# Editing a nanobody against a Saprospirales cupin

The target was a cupin from Saprospirales, possibly a single domain of a larger protein: MHDTIKPTKAYWIDTETPWEPVAEGLDRQIMGFDDKIMLVKARFKTGAVGQLHKHYHSQVTYVESGEFEMTIGDDVRIIRKGDSYYIPPHEIHGCICRSPGILIDVFSPAREDFLGHEQLNLESWPAK

The starting binder was a nanobody: EVQLVESGGGLVQAGGSLRLSCVASGITISREILAWYRQPPGNERDWVATIGPFKIKYADSVKGRFTVSRDNAKNTLYLQMNSLEPEDTATYYCWDLIEPIWGQGTLVTVSS

In silico complex, binder last:
């Protein structure tokens, strides 16, 4: 029987929440989730690369700080503090950090691959 | 009340092995997403491994040397550390990603 992702506690304190390395100059901080939604901070040093990839999760990202060269599909743009972007399911995307900063990523459903979980089947999402 | 209690640390020679334990109370570890972190003296906490329901993720620096497991009957998470190096010297902590809480830590010292 495939289990869903157990919901986290409500409040997540930045200074008490650990960072996990992702790649050179890039780490992340998972800051709350259930099977339907997850918030992650991704922290970049200058020159760090968010590798081109895709995933079935919808994503909205807010740029909390820094400057990034974002690639979404064929579109490349410079994105800065206060800007946001949307990644539809299966859209290829990646970035290069041009000045140190934090991206606040929101995924729906939760990124189960960050949690040592099997990929969630969209058909197993709770019915309304 | 949720608590995580680490134990099993100590002094060990380089190349040696230790097994750390994290005993949980107030939660059932079989349904948790847990992690090991370590804090070398004078440094920040570093991620070691995350154990989820289906697979375990390891930091590159410990892959092949460290193994995480859980014993649901004892409500205990284990970290088996082999081929220890002086760079593994740190206080080791367990962390619960569902109930974001730290244990008190257990010190591992690896002598050359």
């Amino acid at each position: 029987m495939h289990d869903t992702i157990k919901p986290t506690k409500a409040y997540w304190i930045d200074t008490e929440t650990p960072w996990e390395p992702v790649a050179e100059g890039l780490d992340r901080q998972i800051m709350g989730f259930d099977d339907k939604i997850m918030l992650v901070k991704a922290r970049f040093k200058t020159g760090a690369v968010g590798q081109l990839h895709k995933h079935y999760h919808s994503q909205v990202t807010y740029v909390e700080s820094g400057e990034f060269e974002m690639t979404i599909g064929d579109d490349v743009r410079i994105i800065r503090k206060g800007d946001s972007y949307y990644i539809p399911p299966h859209e290829i995307h990646g970035c290069i950090c041009r000045s140190p900063g934090i991206l606040i990523d929101v995924f729906s459903p939760a990124r189960e691959d960050f949690l040592g979980h099997e990929q969630l089947n969209l058909e197993s999402w709770p019915a309304k | 009340e949720v608590q995580l209690v680490e134990s099993g640390g100590g002094l060990v020679q380089a190349g040696g092995s230790l097994r750390l334990s994290c005993v949980a109370s107030g939660i059932t570890i079989s349904r948790e997403i847990l992690a090991w972190y370590r804090q070398p003296p004078g440094n920040e906490r570093d991620w070691v491994a995350t154990i989820g329901p289906f697979k375990i993720k390891y930091a590159d620096s410990v892959k092949g040397r460290f193994t995480v497991s859980r014993d649901n009957a004892k409500n205990t998470l284990y970290l088996q550390m082999n081929s220890l190096e002086p760079e593994d010297t740190a206080t080791y902590y367990c962390w619960d990603l569902i109930e974001p809480i730290w244990g008190q830590g257990t010190l591992v010292t690896v002598s050359s």

The site centered on the target's N-terminal stretch from Lys6 to Pro21, its Phe33, and its segment from Phe114 to His117. The nanobody's CDR3 loop lay along the first region, CDR2 followed the last, and CDR1 reached between them, while framework residues covered the target's Pro18, Glu20 and Pro21. Numbering runs sequentially along each chain and follows no antibody scheme.

All structures and binding effects here were computed, not measured, and could be mistaken. Each design was made from, and compared with, the best binder so far, called the parent sequence.

## 1. Positions 57 and 100

The first design put aspartate in place of Lys57 and leucine in place of Pro100: predicted binding worsened. Lys57 had formed a salt bridge with the target's Glu20, and Pro100 had rested against the target's Lys9 and Trp12. The new complex could not be modelled reliably. Repulsion between aspartate and Glu20 was a plausible cause, though neither edit was tested alone.

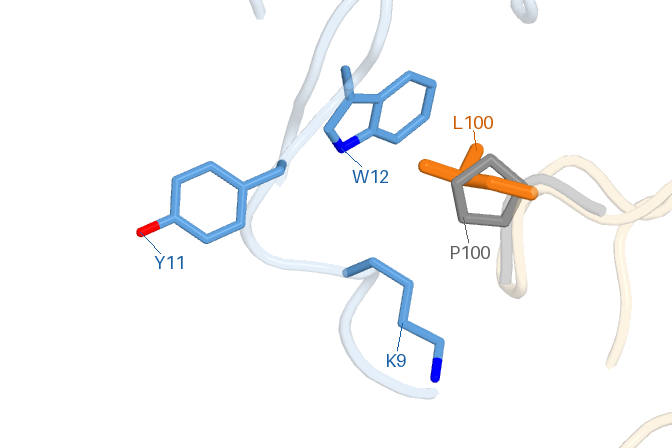
Leucine in place of Pro100, with the old side chain gray, the new one orange, and the target's Lys9, Tyr11 and Trp12 blue. The close-ups each come from a single predicted structure, whose polar contacts are dashed; only those that persist from model to model count as bonds in the text.

## 2. Positions 52 and 53

According to the structural model, aspartate in place of Gly52 and glutamate in place of Pro53 decreased binding. Gly52 had grazed the target's Leu115 and Gly116, while Pro53 lay against its His117. No dependable binding arrangement emerged, but replacing flexible glycine and rigid proline together may have reshaped CDR2.

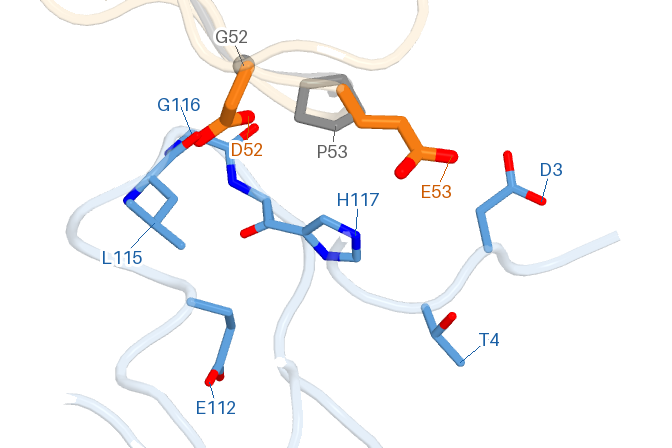
Aspartate in place of Gly52 and glutamate in place of Pro53, overlaid on the earlier pose near the target's Leu115, Gly116 and His117.

## 3. Positions 54 and 98

With lysine in place of Phe54 and tyrosine in place of Ile98, the binder was predicted to hold on more tightly than the parent sequence. Both positions kept their target partners: Gly116 and His117 for Lys54, and Lys6, Thr8, Lys9 and Phe33 for Tyr98. Nearby, the binder's Leu97 settled onto the target's Ile30 and Phe33, as the binder's Ile33 left Phe33. This repacking may have helped, though neither edit could be credited separately. Both were carried forward.

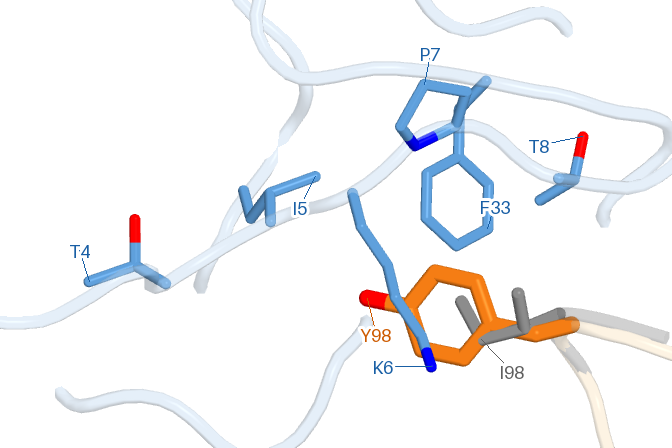
Tyrosine in place of Ile98, beside the target's Lys6, Thr8 and Phe33.

## 4. Position 100

With glutamine in place of Pro100, predicted binding rose sharply. Glutamine kept proline's contact with the target's Trp12, left Lys9, and hydrogen-bonded to the backbone of Tyr11. The binder's Thr50 gained a hydrogen bond to the target's Glu20, while the binder's Tyr98 and Trp102 lost theirs to the target backbone. Given that mixed exchange, the benefit may have come from freeing CDR3 of proline's constraint. The edit was kept.

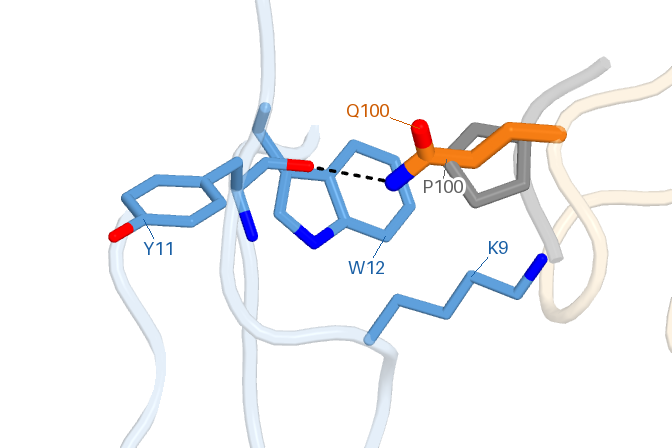
Glutamine in place of Pro100, near the target's Lys9, Tyr11 and Trp12.

## 5. Position 98

Leucine in place of Tyr98 was strongly unfavorable for predicted binding. Leucine still reached the target's Lys6, Thr8 and Phe33 but no longer Pro7, and the binder's Glu32 lost its salt bridge to Lys6. A broad, flat ring probably supported this target loop better than a branched side chain did.

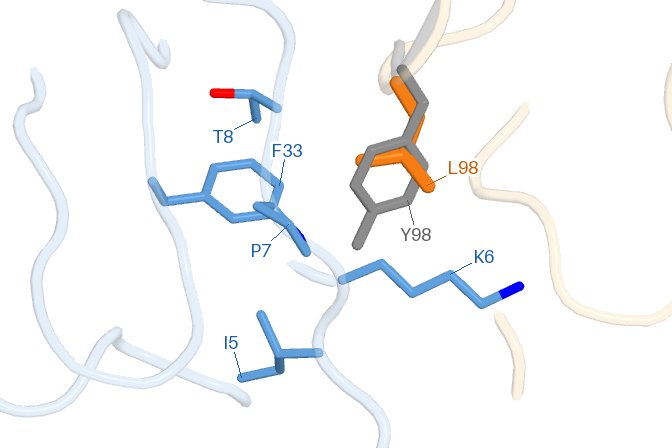
Leucine in place of Tyr98, among the target's Lys6, Pro7, Thr8 and Phe33.

## 6. Positions 33 and 98

Modelled binding with valine in place of Ile33 and phenylalanine in place of Tyr98 was weaker. Valine preserved the contact with the target's Leu115, whereas phenylalanine held the target's Lys6 and Phe33 but let go of Pro7 and Thr8. That hinted at a role for tyrosine's hydroxyl in seating the ring, although the paired edit left this uncertain.

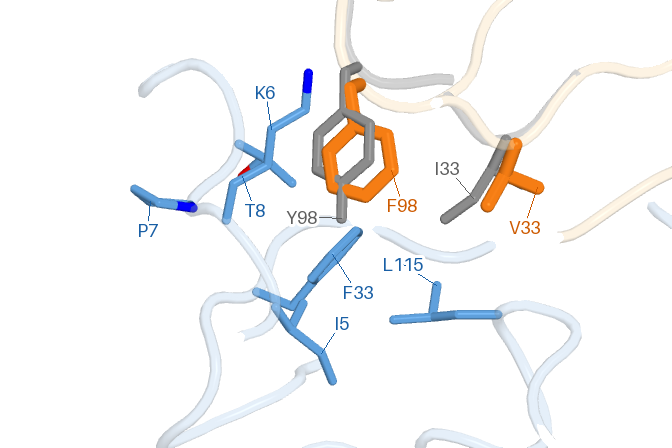
Valine in place of Ile33 and phenylalanine in place of Tyr98, with the target's Lys6, Phe33 and Leu115.

## 7. Positions 32 and 98

Here it was tryptophan in place of both Glu32 and Tyr98: predicted binding worsened greatly. Trp32 leaned on the target's Lys6 but could not replace the salt bridge. Trp98 lost the target's Pro7, yet reached its Leu115 and hydrogen-bonded to the Lys6 backbone. The new contacts apparently did not make up for the lost charge pair or the added bulk.

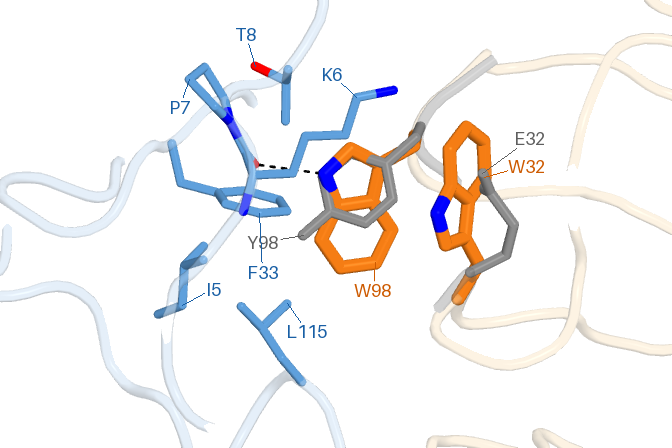
Tryptophan in place of both Glu32 and Tyr98, around the target's Lys6, Phe33 and Leu115.

## 8. Positions 97 and 98

In the model, valine in place of Leu97 and leucine in place of Tyr98 decreased binding substantially. Position 97 lost the target's Trp12, and position 98 lost its Pro7 and Thr8, although both still met Phe33. The binder's Thr50 also lost its hydrogen bond. Shrinking both neighbors likely left this patch underfilled.

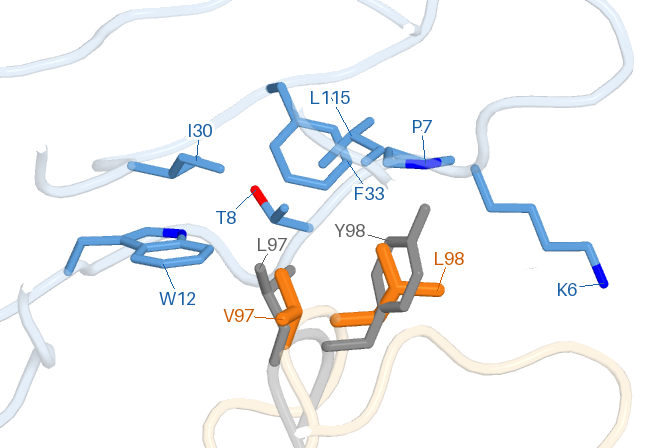
Valine in place of Leu97 and leucine in place of Tyr98, facing the target's Thr8, Trp12 and Phe33.

## 9. Positions 52 and 99

With serine in place of Gly52 and lysine in place of Glu99, the binder was expected to grip more loosely than the parent sequence. Serine hydrogen-bonded to the target's Gly116 backbone, but the binder's Lys54 lost its own bond there, and both it and Pro53 came off the target's His117. The charge reversal at 99 also removed a salt bridge to the target's Lys9. Either disruption could have been responsible.

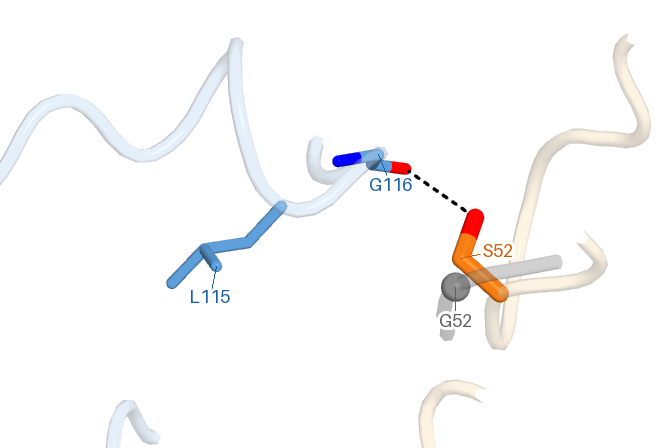
Serine in place of Gly52, next to the target's Leu115 and Gly116.

## 10. Positions 33 and 53

With aspartate in place of Ile33 and tryptophan in place of Pro53, computed binding fell steeply. Both new residues hydrogen-bonded to the target's Gly116 backbone, and tryptophan lay against its Asp3 and His117. However, position 33 gave up the target's Leu115, and the binder's Thr50 and Tyr98 lost contacts too. Setting a charge beside a hydrophobic surface may have cost more than the new bonds returned.

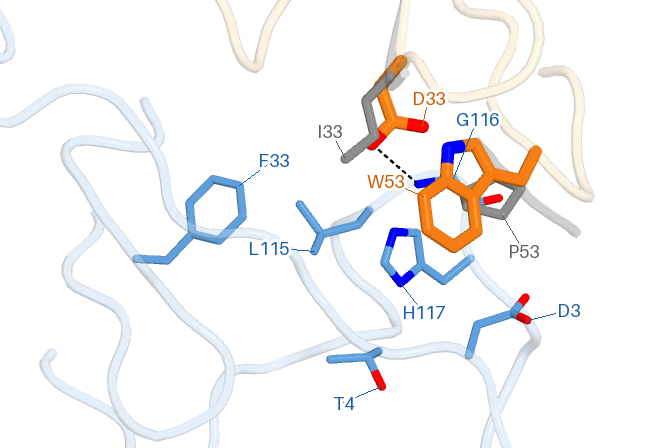
Aspartate in place of Ile33 and tryptophan in place of Pro53, near the target's Asp3, Leu115, Gly116 and His117.

## 11. Positions 57 and 98

Isoleucine in place of Lys57, together with aspartate in place of Tyr98, was predicted to be highly unfavorable. The complex was too uncertain for new contacts to be read. Presumably the binder missed the charge that had paired with the target's Glu20, the ring that had covered its Lys6 and Phe33, or both.

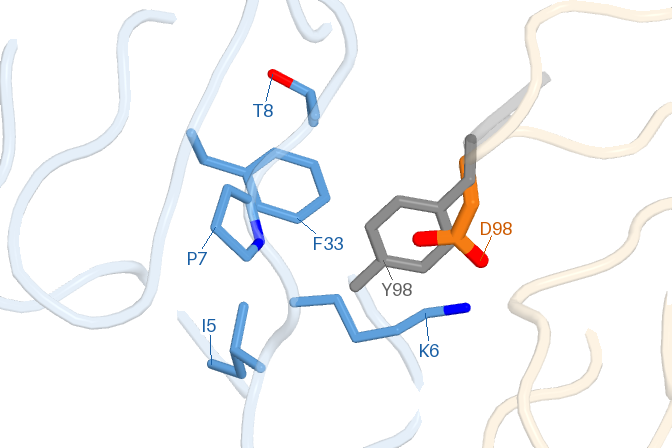
Aspartate in place of Tyr98, with the target's Lys6, Thr8 and Phe33.

## 12. Positions 54 and 55

Predicted binding with asparagine in place of Lys54 and histidine in place of Lys55 was about the same. Both positions kept their backbone hydrogen bonds to the target's Gly116, while asparagine left the target's Asp3 and bonded to its Glu118 backbone. Contacts made through the main chain can survive side-chain changes, which probably explained the tolerance. The parent sequence stayed as it was.

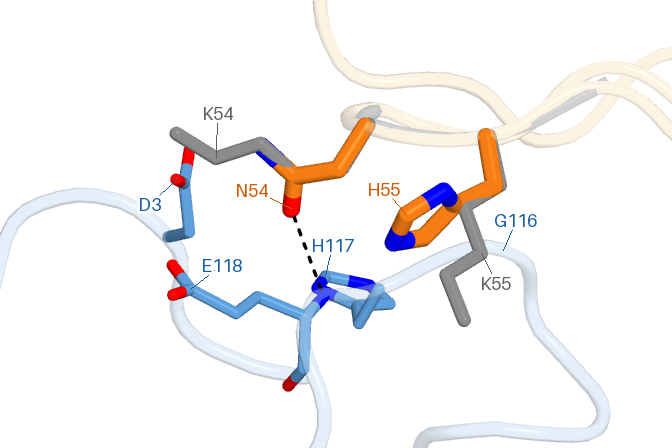
Asparagine in place of Lys54 and histidine in place of Lys55, along the target's Gly116, His117 and Glu118.

## 13. Positions 31 and 100

This design put serine in place of Arg31 and proline in place of Gln100: modelled binding became much worse. Arg31 had only brushed the target's Lys6, and serine found no lasting partner. Proline gave up the hydrogen bond to the target's Tyr11, and the binder's Tyr37 and Thr50 lost theirs to the target's Trp19 and Glu20. Since it reversed design 4, proline was the likelier cause.

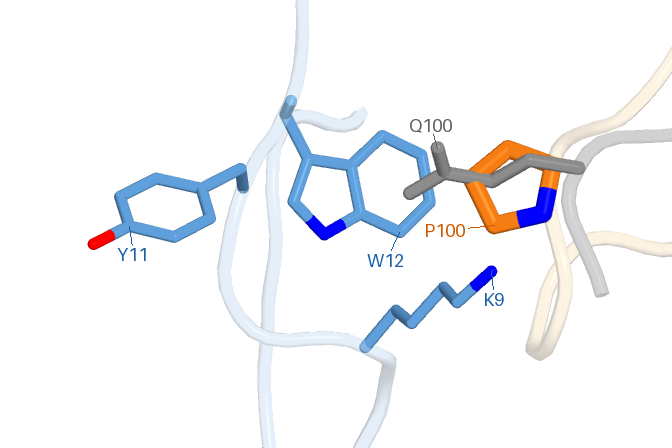
Proline in place of Gln100, beside the target's Lys9, Tyr11 and Trp12.

## 14. Positions 52 and 98

According to the model, lysine in place of Gly52 and glutamate in place of Tyr98 reduced binding. Lysine reached the target's Phe114 backbone, Leu115 and Gly116, but the binder's Lys54 and Lys55 lost their backbone bonds to Gly116. Glutamate merely skimmed the surface tyrosine had covered. As in design 9, a side chain at 52 seemed to displace its neighbors.

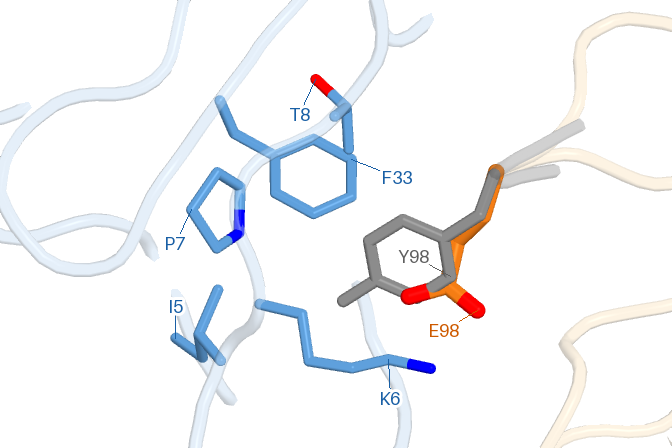
Glutamate in place of Tyr98, near the target's Lys6, Thr8 and Phe33.

## 15. Positions 33 and 57

With valine in place of Ile33 and arginine in place of Lys57, the binder's predicted hold was tighter than that of the parent sequence. Valine stayed against the target's Leu115. Arginine kept the salt bridge to the target's Glu20, traded a hydrogen bond to its Phe114 backbone for one to Pro21, and lay on Val22. Lysine's close approach to the target's like-charged Arg28 also disappeared. These changes pointed to arginine without isolating it, and both edits were carried forward.

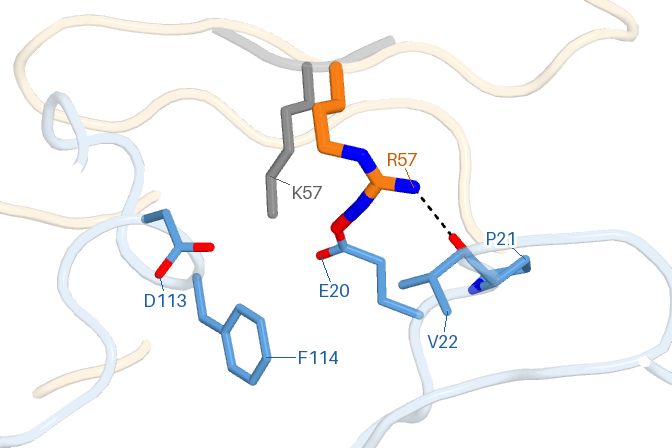
Arginine in place of Lys57, alongside the target's Glu20, Pro21, Val22 and Phe114.

## 16. Position 100

With alanine in place of Gln100, predicted binding stayed about level. Alanine still touched the target's Trp12 but lost the bond to Tyr11. The binder's Glu99 lost its salt bridge, while its Tyr98 and Trp102 regained bonds to the target backbone. This suggested that the gain in design 4 owed more to removing proline than to glutamine's side chain. The parent sequence retained glutamine.

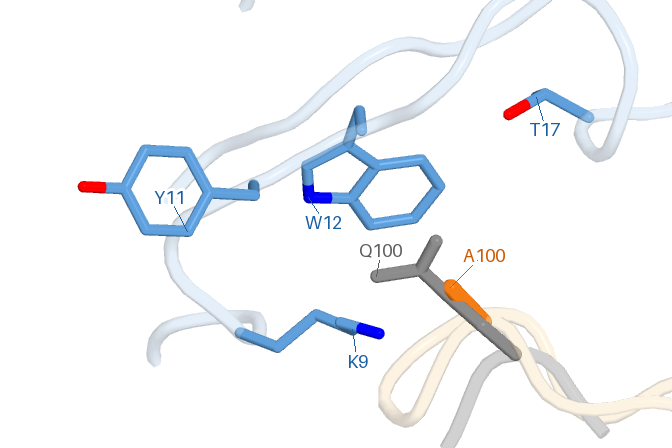
Alanine in place of Gln100, with the target's Lys9, Tyr11 and Trp12.

## 17. Positions 53 and 99

Valine in place of both Pro53 and Glu99 was unfavorable for computed binding. Val53 stayed on the target's His117 and added a backbone bond to its Leu115. Val99 kept a backbone hydrogen bond to the target's Lys9 but could not pair with its charge. The missing salt bridge was the clearest loss, though a more flexible CDR2 may also have contributed.

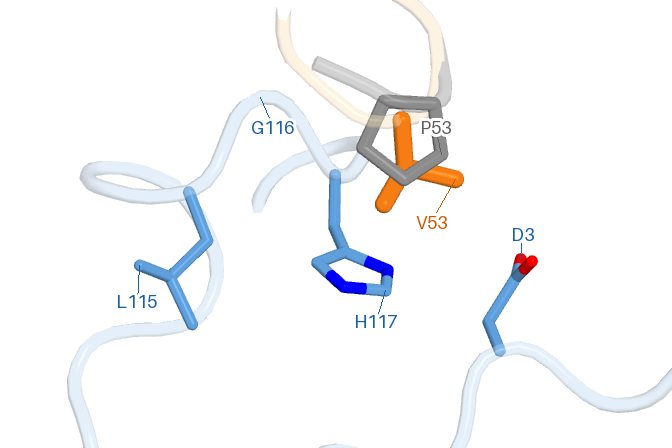
Valine in place of Pro53, near the target's Leu115, Gly116 and His117.

## 18. Position 98

Predicted binding with alanine in place of Tyr98 was far weaker. Tyrosine had pressed against the target's Lys6, Thr8 and Phe33, whereas alanine made only glancing contacts and missed Phe33 entirely. As a lone edit, this was good evidence that the large side chain anchored the modelled interface.

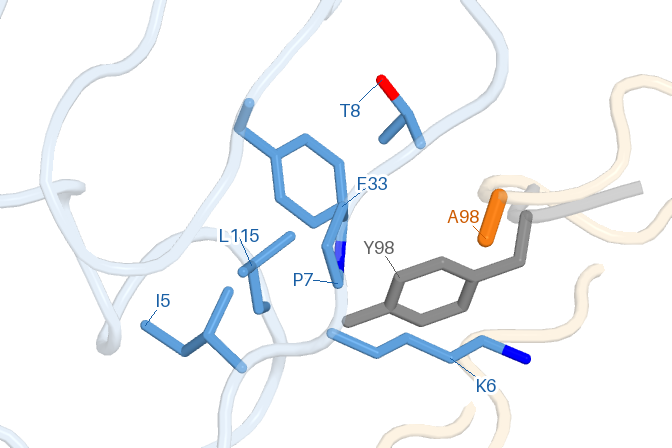
Alanine in place of Tyr98, facing the target's Lys6, Thr8 and Phe33.

## 19. Positions 32 and 98

Here the edits were leucine in place of Glu32 and glutamate in place of Tyr98: predicted binding worsened. Leucine lost the salt bridge to the target's Lys6 and made no consistent contact, while glutamate hardly engaged tyrosine's former partners. The contacts did not explain why both designs with Glu98 suffered less than those with leucine or alanine there.

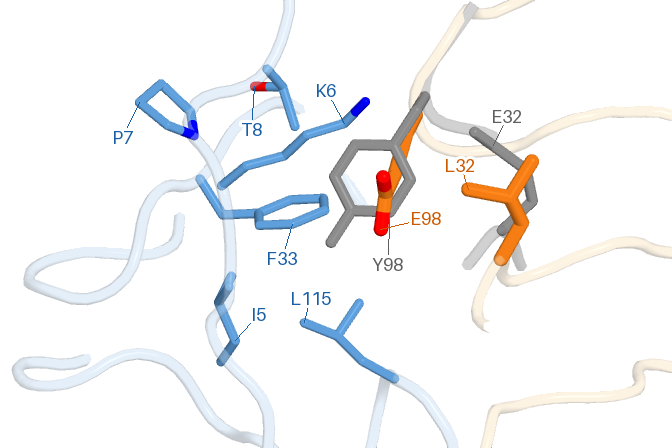
Leucine in place of Glu32 and glutamate in place of Tyr98, around the target's Lys6, Thr8 and Phe33.

## What this target wants from a binder

Design 15 was the best overall, with a confidently modelled interface and far better predicted binding than the start. It carried Val33, Lys54, Arg57, Tyr98 and Gln100.

Its sequence was: EVQLVESGGGLVQAGGSLRLSCVASGITISREVLAWYRQPPGNERDWVATIGPKKIRYADSVKGRFTVSRDNAKNTLYLQMNSLEPEDTATYYCWDLYEQIWGQGTLVTVSS

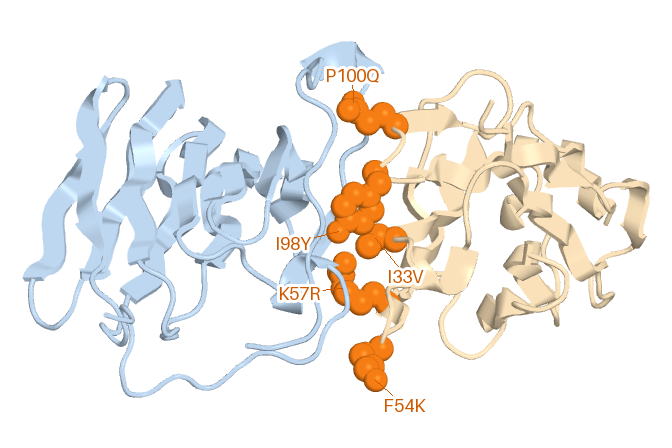
The whole final complex, with the target pale blue, the binder pale orange, and side chains that differ from the start as orange spheres.

In CDR3, the predictions favored tyrosine at 98, spanning the target's Lys6, Thr8 and Phe33, beside a leucine at 97 against the target's Trp12, Ile30 and Phe33. Every design that replaced this tyrosine fared worse. Binder position 100 accepted glutamine or alanine, but proline was disfavored.

They also favored complementary charges: glutamates at binder positions 32 and 99 for the target's Lys6 and Lys9, and a positive residue at 57, probably best arginine, for its Glu20. Binder position 33 suited a modest hydrophobic side chain against the target's Leu115. In CDR2, glycine at 52 appeared to let the more tolerant positions 54 and 55 pair their backbones with the target's Gly116. The binder's aromatic Tyr37, Trp47, Trp95 and Trp102 covered the target's Pro18 to Pro21, but were never edited.

The changes to avoid, judging by these predictions, were shrinking the side chains at 97 and 98, removing the paired charges, and crowding position 52. An extra hydrogen bond seldom compensated for disturbing those features.